Biochemist: The target is a helix-turn-helix transcriptional regulator from Staphylococcus.

Target sequence: MQQYIYNHLYQLLTLDILAKHVNLSSKYSSHLFKKEVGITISAYITEKKLEEAKLWLDNSSLSISEIAHQLSFSDQSYFIKVFKRSIRLTPKQYRLKNYKT

Starting minibinder: SSSDEGLSPEERERRRRALIKLADAMEAVSSPSASREERERALREFEEKAEESGDEDLLKLDKALREFYRRLQ

Here is the predicted structure of the unmutated complex.
């Protein structure tokens, strides 16, 4: 229950929602981040999640599904796709490469 | 500069660093695996960078994020 609540409530937290709450234009806020940082805020957060995923794969026996859930990905298939696009290995392949062989 | 109306390079860099800390704080608050200590540290780091920037919009975002976090406790 607590984990379900966190996942649903925190999945609603976006820069646009925060900006709107304080009467800032959502277009201004998201554009500002990309302009100043060089990538979208969603891409930045995804990169951070993928680095955390590698730590879970290296240091735990959590299933791929459990890792995707812990990182607030909407589903496992999307997590695998994004992980492979960035790391060039599926999460399973990454874990096997670092584990024994 | 046409891209940074009224901002020095130093002011722009402070704003950039604050925006990065904003993203870090948003991720920590939304992560079910983050500890309470990790979330609160990330919030403090953003608060510090927002204050250092002097950017009124970042100060507003800091208050909004802290309100959001408080309501989830």
């Amino acid at each position: 229950m607590q984990q379900y609540i966190y996942n649903h409530l925190y999945q609603l937290l976006t820069l646009d929602i925060l900006a709107k709450h304080v009467n800032l234009s959502s277009k201004y806020s998201s554009h500002l981040f990309k302009k100043e940082v060089g990538i979208t805020i969603s891409a930045y957060i995804t990169e951070k999640k993928l680095e955390e995923a590698k730590l879970w794969l290296d240091n735990s026996s959590l299933s791929i599904s459990e890792i995707a859930h812990q990182l607030s990905f909407s589903d496992q298939s999307y997590f695998i796709k994004v992980f492979k696009r960035s790391i060039r290995l599926t999460p399973k392949q990454y874990r096997l490469k670092n584990y024994k062989t | 500069s046409s891209s940074d109306e009224g901002l020095s390079p130093e002011e722009r860099e402070r704003r950039r660093r604050a925006l990065i800390k904003l993203a870090d704080a948003m991720e920590a608050v939304s992560s079910p695996s983050a500890s309470r200590e990790e979330r609160e540290r990330a919030l403090r780091e953003f608060e510090e960078k927002a204050e250092e920037s002097g950017d009124e919009d970042l100060l507003k975002l800091d208050k909004a994020l802290r309100e959001f976090y408080r309501r989830l406790q």

Structural biologist: All structures and outcomes here are computed predictions, plausible but untested by experiment.

Biochemist: What does Leu19Lys/Ala23Phe/Leu72Phe do to the binder?

Structural biologist: In helix 1, Leu19 touches target Leu32, Phe33 and Glu36, and Ala23 meets target Phe33, Ile41 and Tyr44. In helix 3, Leu72 contacts target Leu9 and Tyr10. The candidate ranks far below the starting design, which remains the parent. No reliable binding arrangement emerges. Lysine may bury a charge and Phe23 may crowd the interface, but their effects cannot be separated.

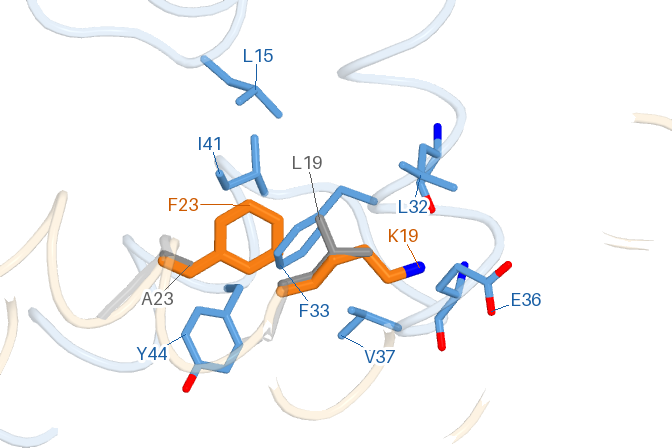
Ala23Phe/Leu19Lys overlaid on the parent's pose, with old side chains gray, new ones orange and target residues, including Leu32, Phe33 and Tyr44, blue. Here and below, any dashes link polar atoms that lie close in one sampled model; the text counts only contacts that most of the models share.

Biochemist: And Arg15Leu/Ser33Gly/Phe68Tyr?

Structural biologist: Arg15 in helix 1 lies against target Leu32 and forms a salt bridge with target Glu36. Loop residue Ser33 grazes target Trp56 and Gln70, while Phe68 in helix 3 contacts target Tyr10 and Leu13. The ranking hardly moves, so the parent stays. Gly33 hydrogen-bonds through its backbone to target Gln70, perhaps offsetting the lost salt bridge, and Tyr68 still touches target Leu13.

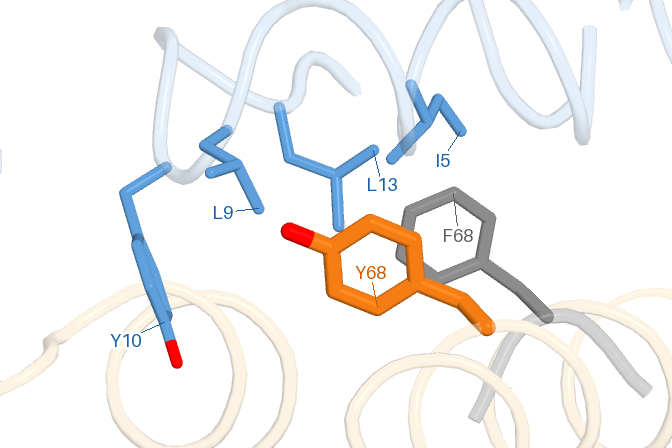
Phe68Tyr beside target Leu9, Tyr10 and Leu13.

Biochemist: What about Asp4Pro/Ala28Val?

Structural biologist: Asp4, in the opening loop, sits near the likewise negative target Glu36. Ala28 in helix 1 has no stable target contact. The pair is predicted to improve binding and becomes the parent. Neither new residue engages the target, though helix 3 gains contacts with target Tyr6, Leu18 and Tyr28. Relief of charge repulsion is plausible, but valine could also contribute.

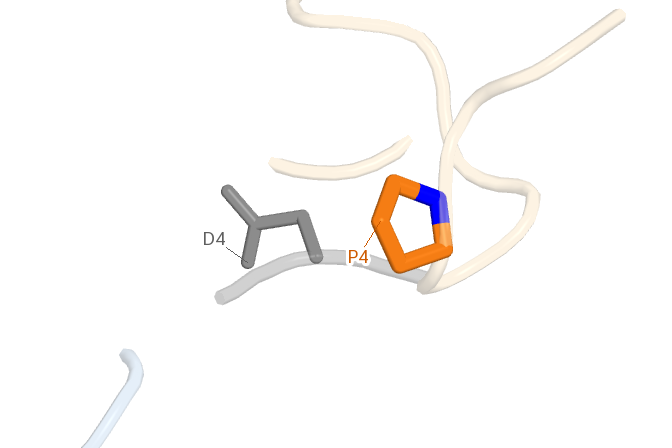
Asp4Pro, with the old binder overlaid on the new pose and no target residue close enough to draw.

Biochemist: How does Lys60Trp/Leu61Ile fare?

Structural biologist: Both are in helix 3, where Lys60 touches target Val22 and Leu61 nestles among target Leu15, Leu18, Ala19 and Leu24. This scores far below the parent. The model cannot place it confidently. Tryptophan may be too bulky, or isoleucine, which branches nearer the backbone, may fit leucine's site poorly.

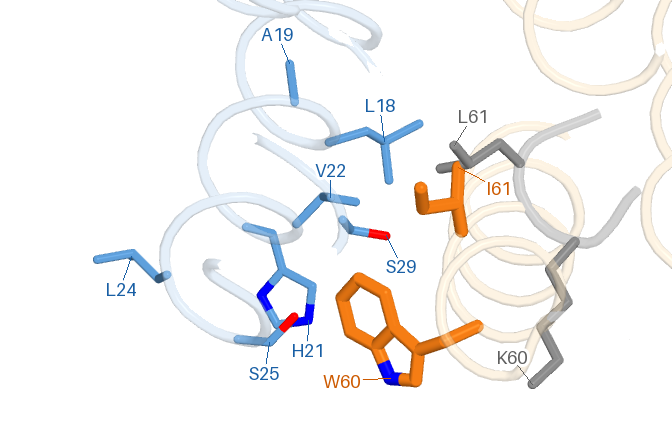
Leu61Ile/Lys60Trp near target Leu18, Ala19, Val22 and Leu24.

Biochemist: What happens with Ser33Gly/Lys63Arg/Phe68Tyr?

Structural biologist: Ser33 skims target Gln70, Lys63 in helix 3 has no lasting partner, and Phe68 touches target Leu13. The set is predicted to be harmless but no better, and is not kept. Gly33 again bonds to target Gln70, Arg63 brushes target Val22, and Tyr68 adds target Leu9. Extra contacts evidently need not raise the ranking.

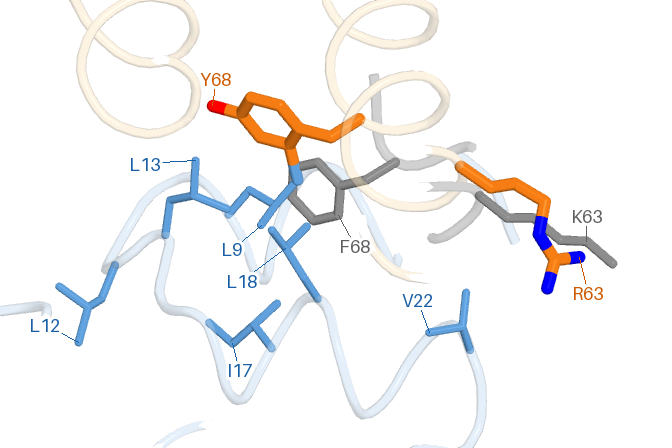
Phe68Tyr/Lys63Arg with target Leu9, Leu13 and Val22.

Biochemist: And Glu27Val/Leu72Gln?

Structural biologist: Glu27 in helix 1 rests on target Ile45, near negative target Glu52. Leu72 contacts target Tyr6, Leu9 and Tyr10. The candidate ranks level with the parent, which stays. Val27 keeps target Ile45, Gln72 retains only target Tyr10, and binder Asp24 loses its salt bridge to target Lys48. Reduced repulsion may balance these losses.

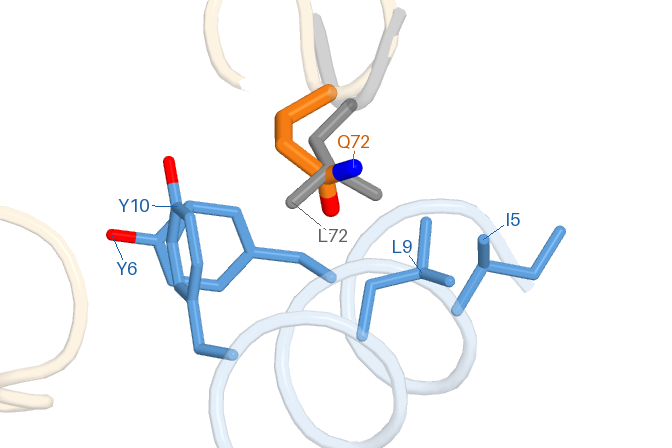
Leu72Gln beside target Tyr6, Leu9 and Tyr10.

Biochemist: What comes of Asp57Glu/Ala64Lys?

Structural biologist: In helix 3, Asp57 touches target Leu24 and hydrogen-bonds to target Tyr28, while Ala64 sits against target Leu18 and His21. These mutations are predicted to impair binding severely. The binder shifts, Glu57 lacks the hydrogen bond, and Lys64 scarcely reaches target His21. The longer side chains probably disturb a close fit.

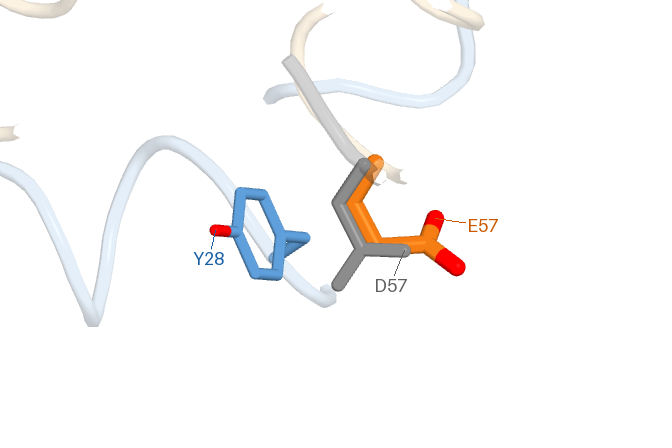
Asp57Glu near target Tyr28, with the old binder overlaid on the new pose.

Biochemist: How about Leu19Ala/Ile20Val/Asp57Ser?

Structural biologist: Leu19 covers target Leu32, Phe33 and Glu36, its neighbor Ile20 touches target Val37, and Asp57 bonds to target Tyr28. The candidate ranks much lower, with no dependable pose. All three side chains shrink, which could remove both hydrophobic packing and a polar anchor.

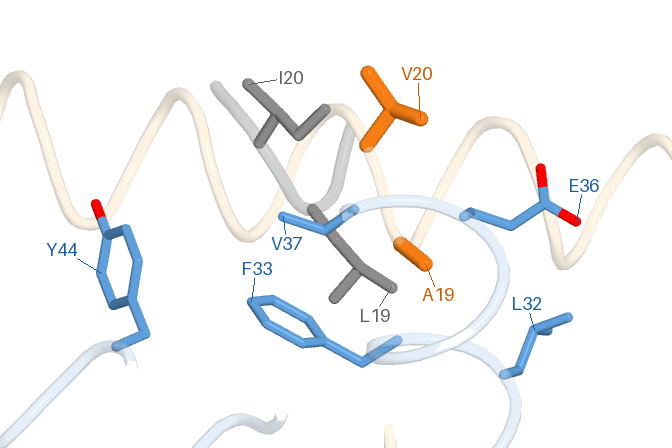
Leu19Ala/Ile20Val facing target Leu32, Phe33 and Val37.

Biochemist: What does Ala23Met/Lys60Gly/Arg71Trp do?

Structural biologist: Ala23 faces target Phe33, Ile41 and Tyr44, and Lys60 meets target Val22. Arg71 in helix 3 just brushes target Met1 and His21. The combination is predicted to be very harmful, and its placement is uncertain. Methionine may overfill position 23, as suspected for phenylalanine, while Gly60 could loosen helix 3.

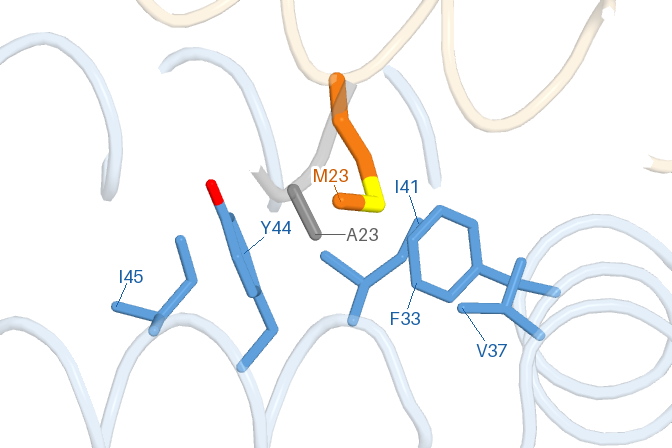
Ala23Met among target Phe33, Ile41 and Tyr44.

Biochemist: And Leu19Phe/Pro32Ala/Gln73Leu?

Structural biologist: Leu19 lies on target Leu32, Phe33 and Glu36. Loop residue Pro32 touches target Ser72, and terminal Gln73 grazes target Tyr6 and Tyr10. This scores far below the parent. Phe19 keeps the same partners, Ala32 meets target Gln70, Leu73 has no stable contact, and binder Asp57 loses its packing against target Tyr28. These modest changes do not explain so large a drop.

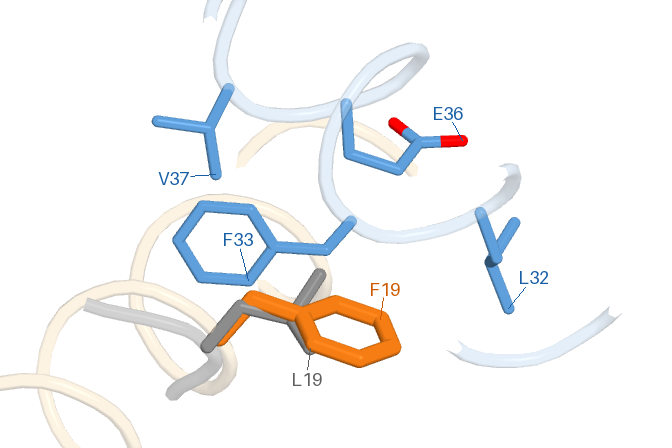
Leu19Phe against target Leu32, Phe33 and Glu36.

Biochemist: What about Arg15Phe/Ile20Lys?

Structural biologist: Arg15 pairs with target Glu36 and touches target Leu32, while Ile20 contacts target Val37. The candidate ranks far lower and yields no trustworthy complex. Phenylalanine cannot make the salt bridge, and lysine would put a charge against a nonpolar side chain, so either could be responsible.

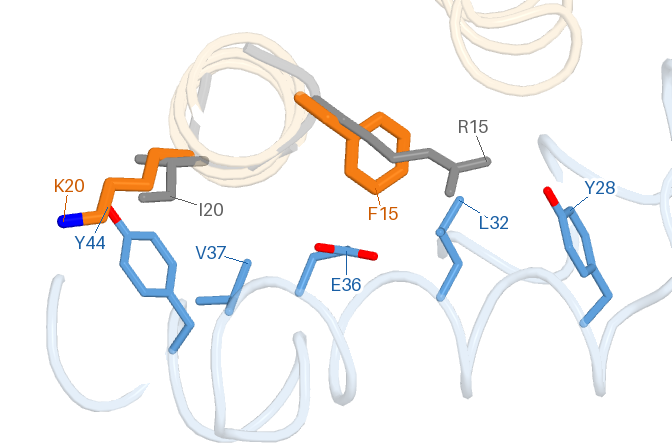
Arg15Phe/Ile20Lys overlaid on the parent's pose, near target Leu32, Glu36 and Val37.

Biochemist: How does Ala23Gly/Glu27Ala/Ser33Gly fare?

Structural biologist: Ala23 contacts target Phe33, Ile41 and Tyr44, Glu27 touches target Ile45 near target Glu52, and Ser33 skims target Gln70. The set is predicted to be helpful and becomes the parent, retaining Pro4 and Val28. Gly23 makes only light contact, Ala27 meets target Ile45 and Lys48, and Gly33 bonds to the backbone of target Gln70. Binder Ser30 gains a hydrogen bond to target Lys49. Less bulk and repulsion may let helix 1 settle better, though no mutation is isolated, and Gly33 brings no gain in the earlier combinations.

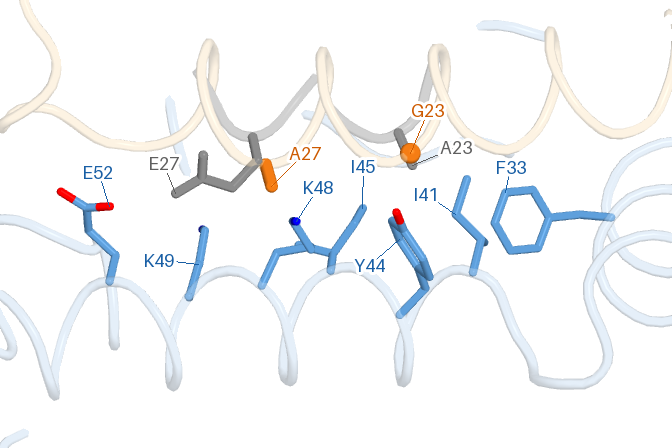
Glu27Ala/Ala23Gly with target Phe33, Ile45, Lys48 and Glu52.

Biochemist: What happens with Asp57Met/Leu61Ile/Phe68Ala?

Structural biologist: Asp57 bonds to target Tyr28, Leu61 contacts target Leu15, Leu18 and Leu24, and Phe68 covers target Leu12 and Leu13. The mutations are predicted to impair binding greatly. Met57 touches target Tyr28 without the hydrogen bond, while Ile61 and Ala68 lose steady contact. Helix 3 seems to give up much of its grip.

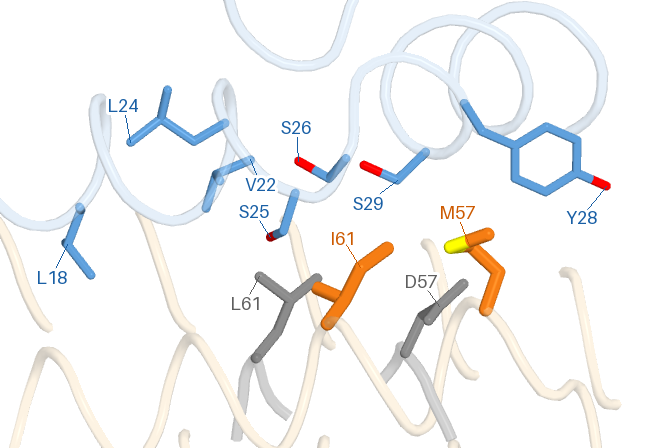
Leu61Ile/Asp57Met near target Leu18, Leu24 and Tyr28.

Biochemist: And Ser31Met/Leu58Val/Phe68Tyr?

Structural biologist: Loop residue Ser31 touches target Leu71, Leu58 in helix 3 has no regular target partner, and Phe68 rests on target Leu12 and Leu13. The ranking is essentially unchanged, so the parent stays. Met31 adds target Lys49 and Glu52, and Tyr68 hydrogen-bonds to the backbone of target Leu9. Binder Ser30 loses target Leu13 and Lys49, possibly cancelling those gains.

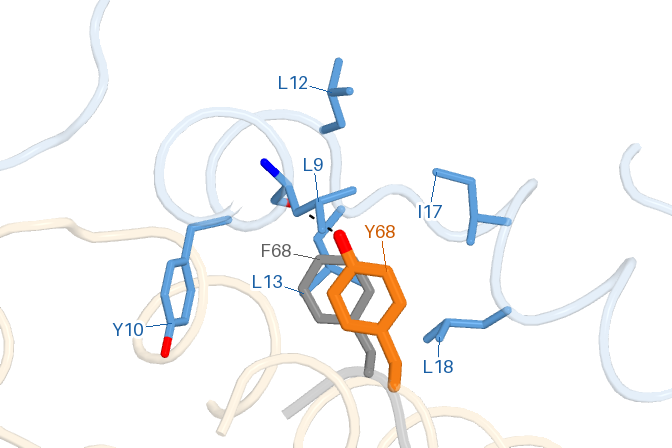
Phe68Tyr beside target Leu9, Leu13 and Ile17.

Biochemist: What comes of Leu19Phe/Ser30Val/Arg39Tyr?

Structural biologist: Leu19 contacts target Leu32, Phe33 and Glu36. Ser30, ending helix 1, bonds to target Lys49 and Ser72, and Arg39 in helix 2 bonds to target Tyr10. This candidate scores far below the parent. Phe19 keeps its partners, but Val30 makes only glancing contacts and Tyr39 disengages. Lost hydrogen bonds are a likely cause, although Phe19 also appears in an earlier steep drop.

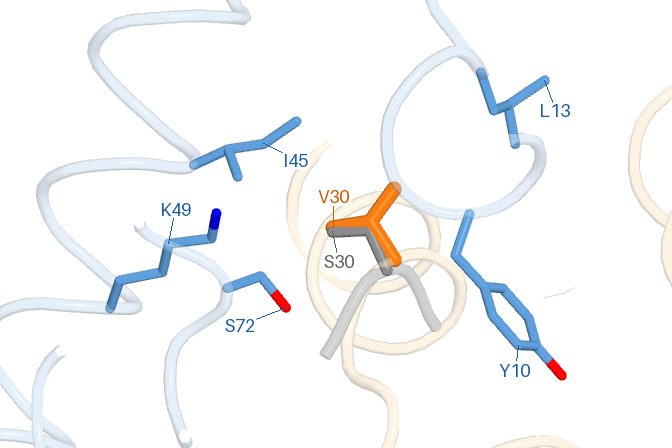
Ser30Val among target Leu13, Lys49 and Ser72.

Biochemist: How about Lys63Arg/Phe68Tyr?

Structural biologist: Lys63 has no steady contact, and Phe68 meets target Leu12 and Leu13. The pair is predicted to be neutral and is not carried forward. Arg63 grazes target Val22, while Tyr68 trades target Leu12 for a hydrogen bond to the backbone of target Leu9. Either aromatic ring seems adequate against target Leu13.

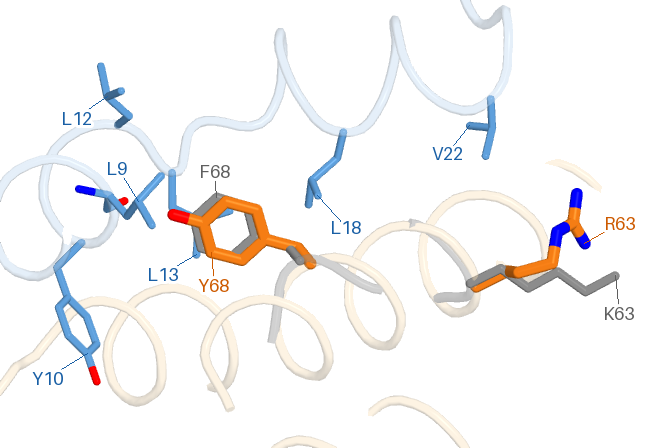
Phe68Tyr/Lys63Arg near target Leu9, Leu12, Leu13 and Val22.

Biochemist: What does Arg12Gln/Met26Tyr do?

Structural biologist: In helix 1, Arg12 only brushes target Glu36, whereas Met26 reaches among target Leu13, Thr14, Leu15, Leu18, Ile41 and Ile45. The candidate ranks much lower. Gln12 remains peripheral, but Tyr26 loses target Thr14 and Leu15, and nearby contacts rearrange. A rigid ring probably fits this hydrophobic pocket less well than flexible methionine.

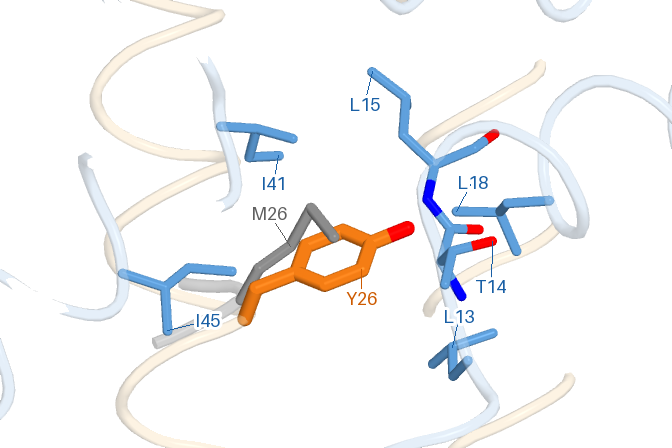
Met26Tyr among target Leu13, Thr14, Leu15 and Ile41.

Biochemist: And Arg16His/Ala64Arg?

Structural biologist: Arg16 in helix 1 hydrogen-bonds to the backbone of target Glu36, and Ala64 tucks against target Leu18, His21 and Val22. The pair is predicted to be very harmful, leaving no convincing pose. Histidine may fall short of that backbone, and arginine may be too large at position 64, echoing the lysine there.

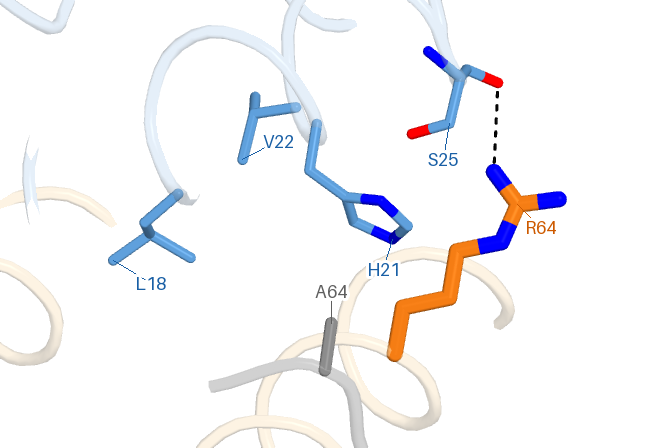
Ala64Arg facing target Leu18, His21 and Val22.

Biochemist: What about Ala27Asp/Ser30Leu/Phe68His?

Structural biologist: Ala27 touches target Ile45 and Lys48, Ser30 bonds to target Lys49 and Ser72, and Phe68 covers target Leu12 and Leu13. This scores far below the parent and cannot be placed reliably. Aspartate may restore repulsion from target Glu52, leucine lacks serine's hydroxyl, and histidine is more polar than phenylalanine. Any of these could contribute.

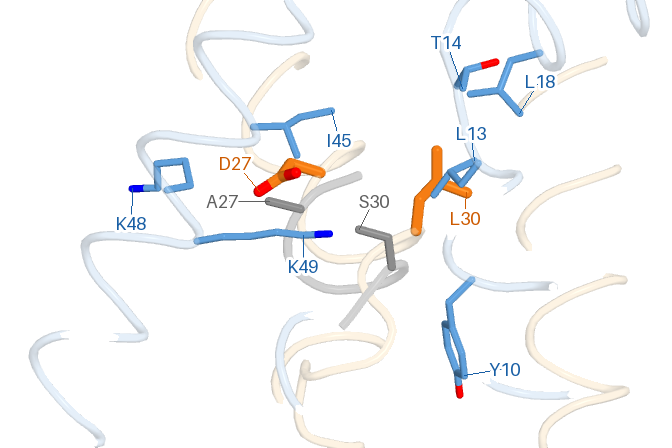
Ser30Leu/Ala27Asp overlaid on the parent's pose, near target Leu13, Ile45, Lys48 and Lys49.

Biochemist: Which design ranks highest overall?

Structural biologist: The one carrying Asp4Pro/Ala23Gly/Glu27Ala/Ala28Val/Ser33Gly. It scores above the starting design, and its interface is confidently predicted.

Its sequence is: SSSPEGLSPEERERRRRALIKLGDAMAVVSSPGASREERERALREFEEKAEESGDEDLLKLDKALREFYRRLQ

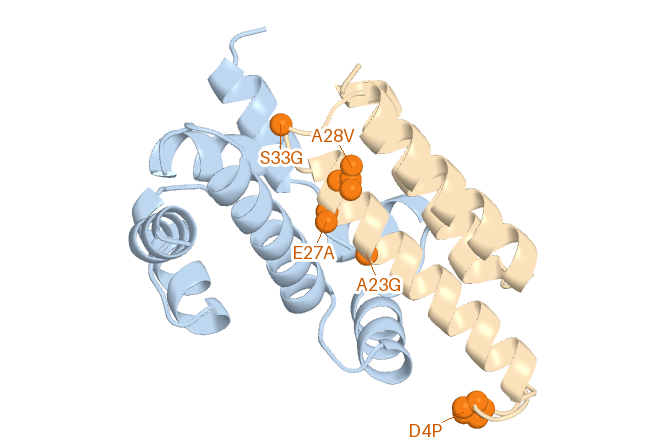
The whole final complex, with the target pale blue, the binder pale orange and side chains that differ from the start as orange spheres.

Biochemist: So what does this target want from a binder?

Structural biologist: The predictions favor closely fitted hydrophobic side chains on helices 1 and 3. Binder Leu19 and Ile20 cover target Leu32, Phe33 and Val37, while Met26 and Leu61 meet the patch around target Leu15 and Leu18. Binder position 68 accepts phenylalanine or tyrosine against target Leu13. Small residues are favored at binder positions 23 and 64, and alanine suits position 27.

Around that core, the predictions favor keeping polar links from binder Arg16, Asp24, Ser30, Arg39 and Asp57 to target Glu36, Tyr44, Lys49, Tyr10 and Tyr28, respectively. Glycine at binder position 33 consistently adds backbone bonding to target Gln70.

On the binder, they disfavor bulk at 23, 30 and 64, lysine at 19 or 20, and even hydrophobic or aromatic replacements at 19, 26 and 61. Negative charge at 4 and 27, near target glutamates, also seems best avoided. Because the mutations come in groups, these preferences remain inferences.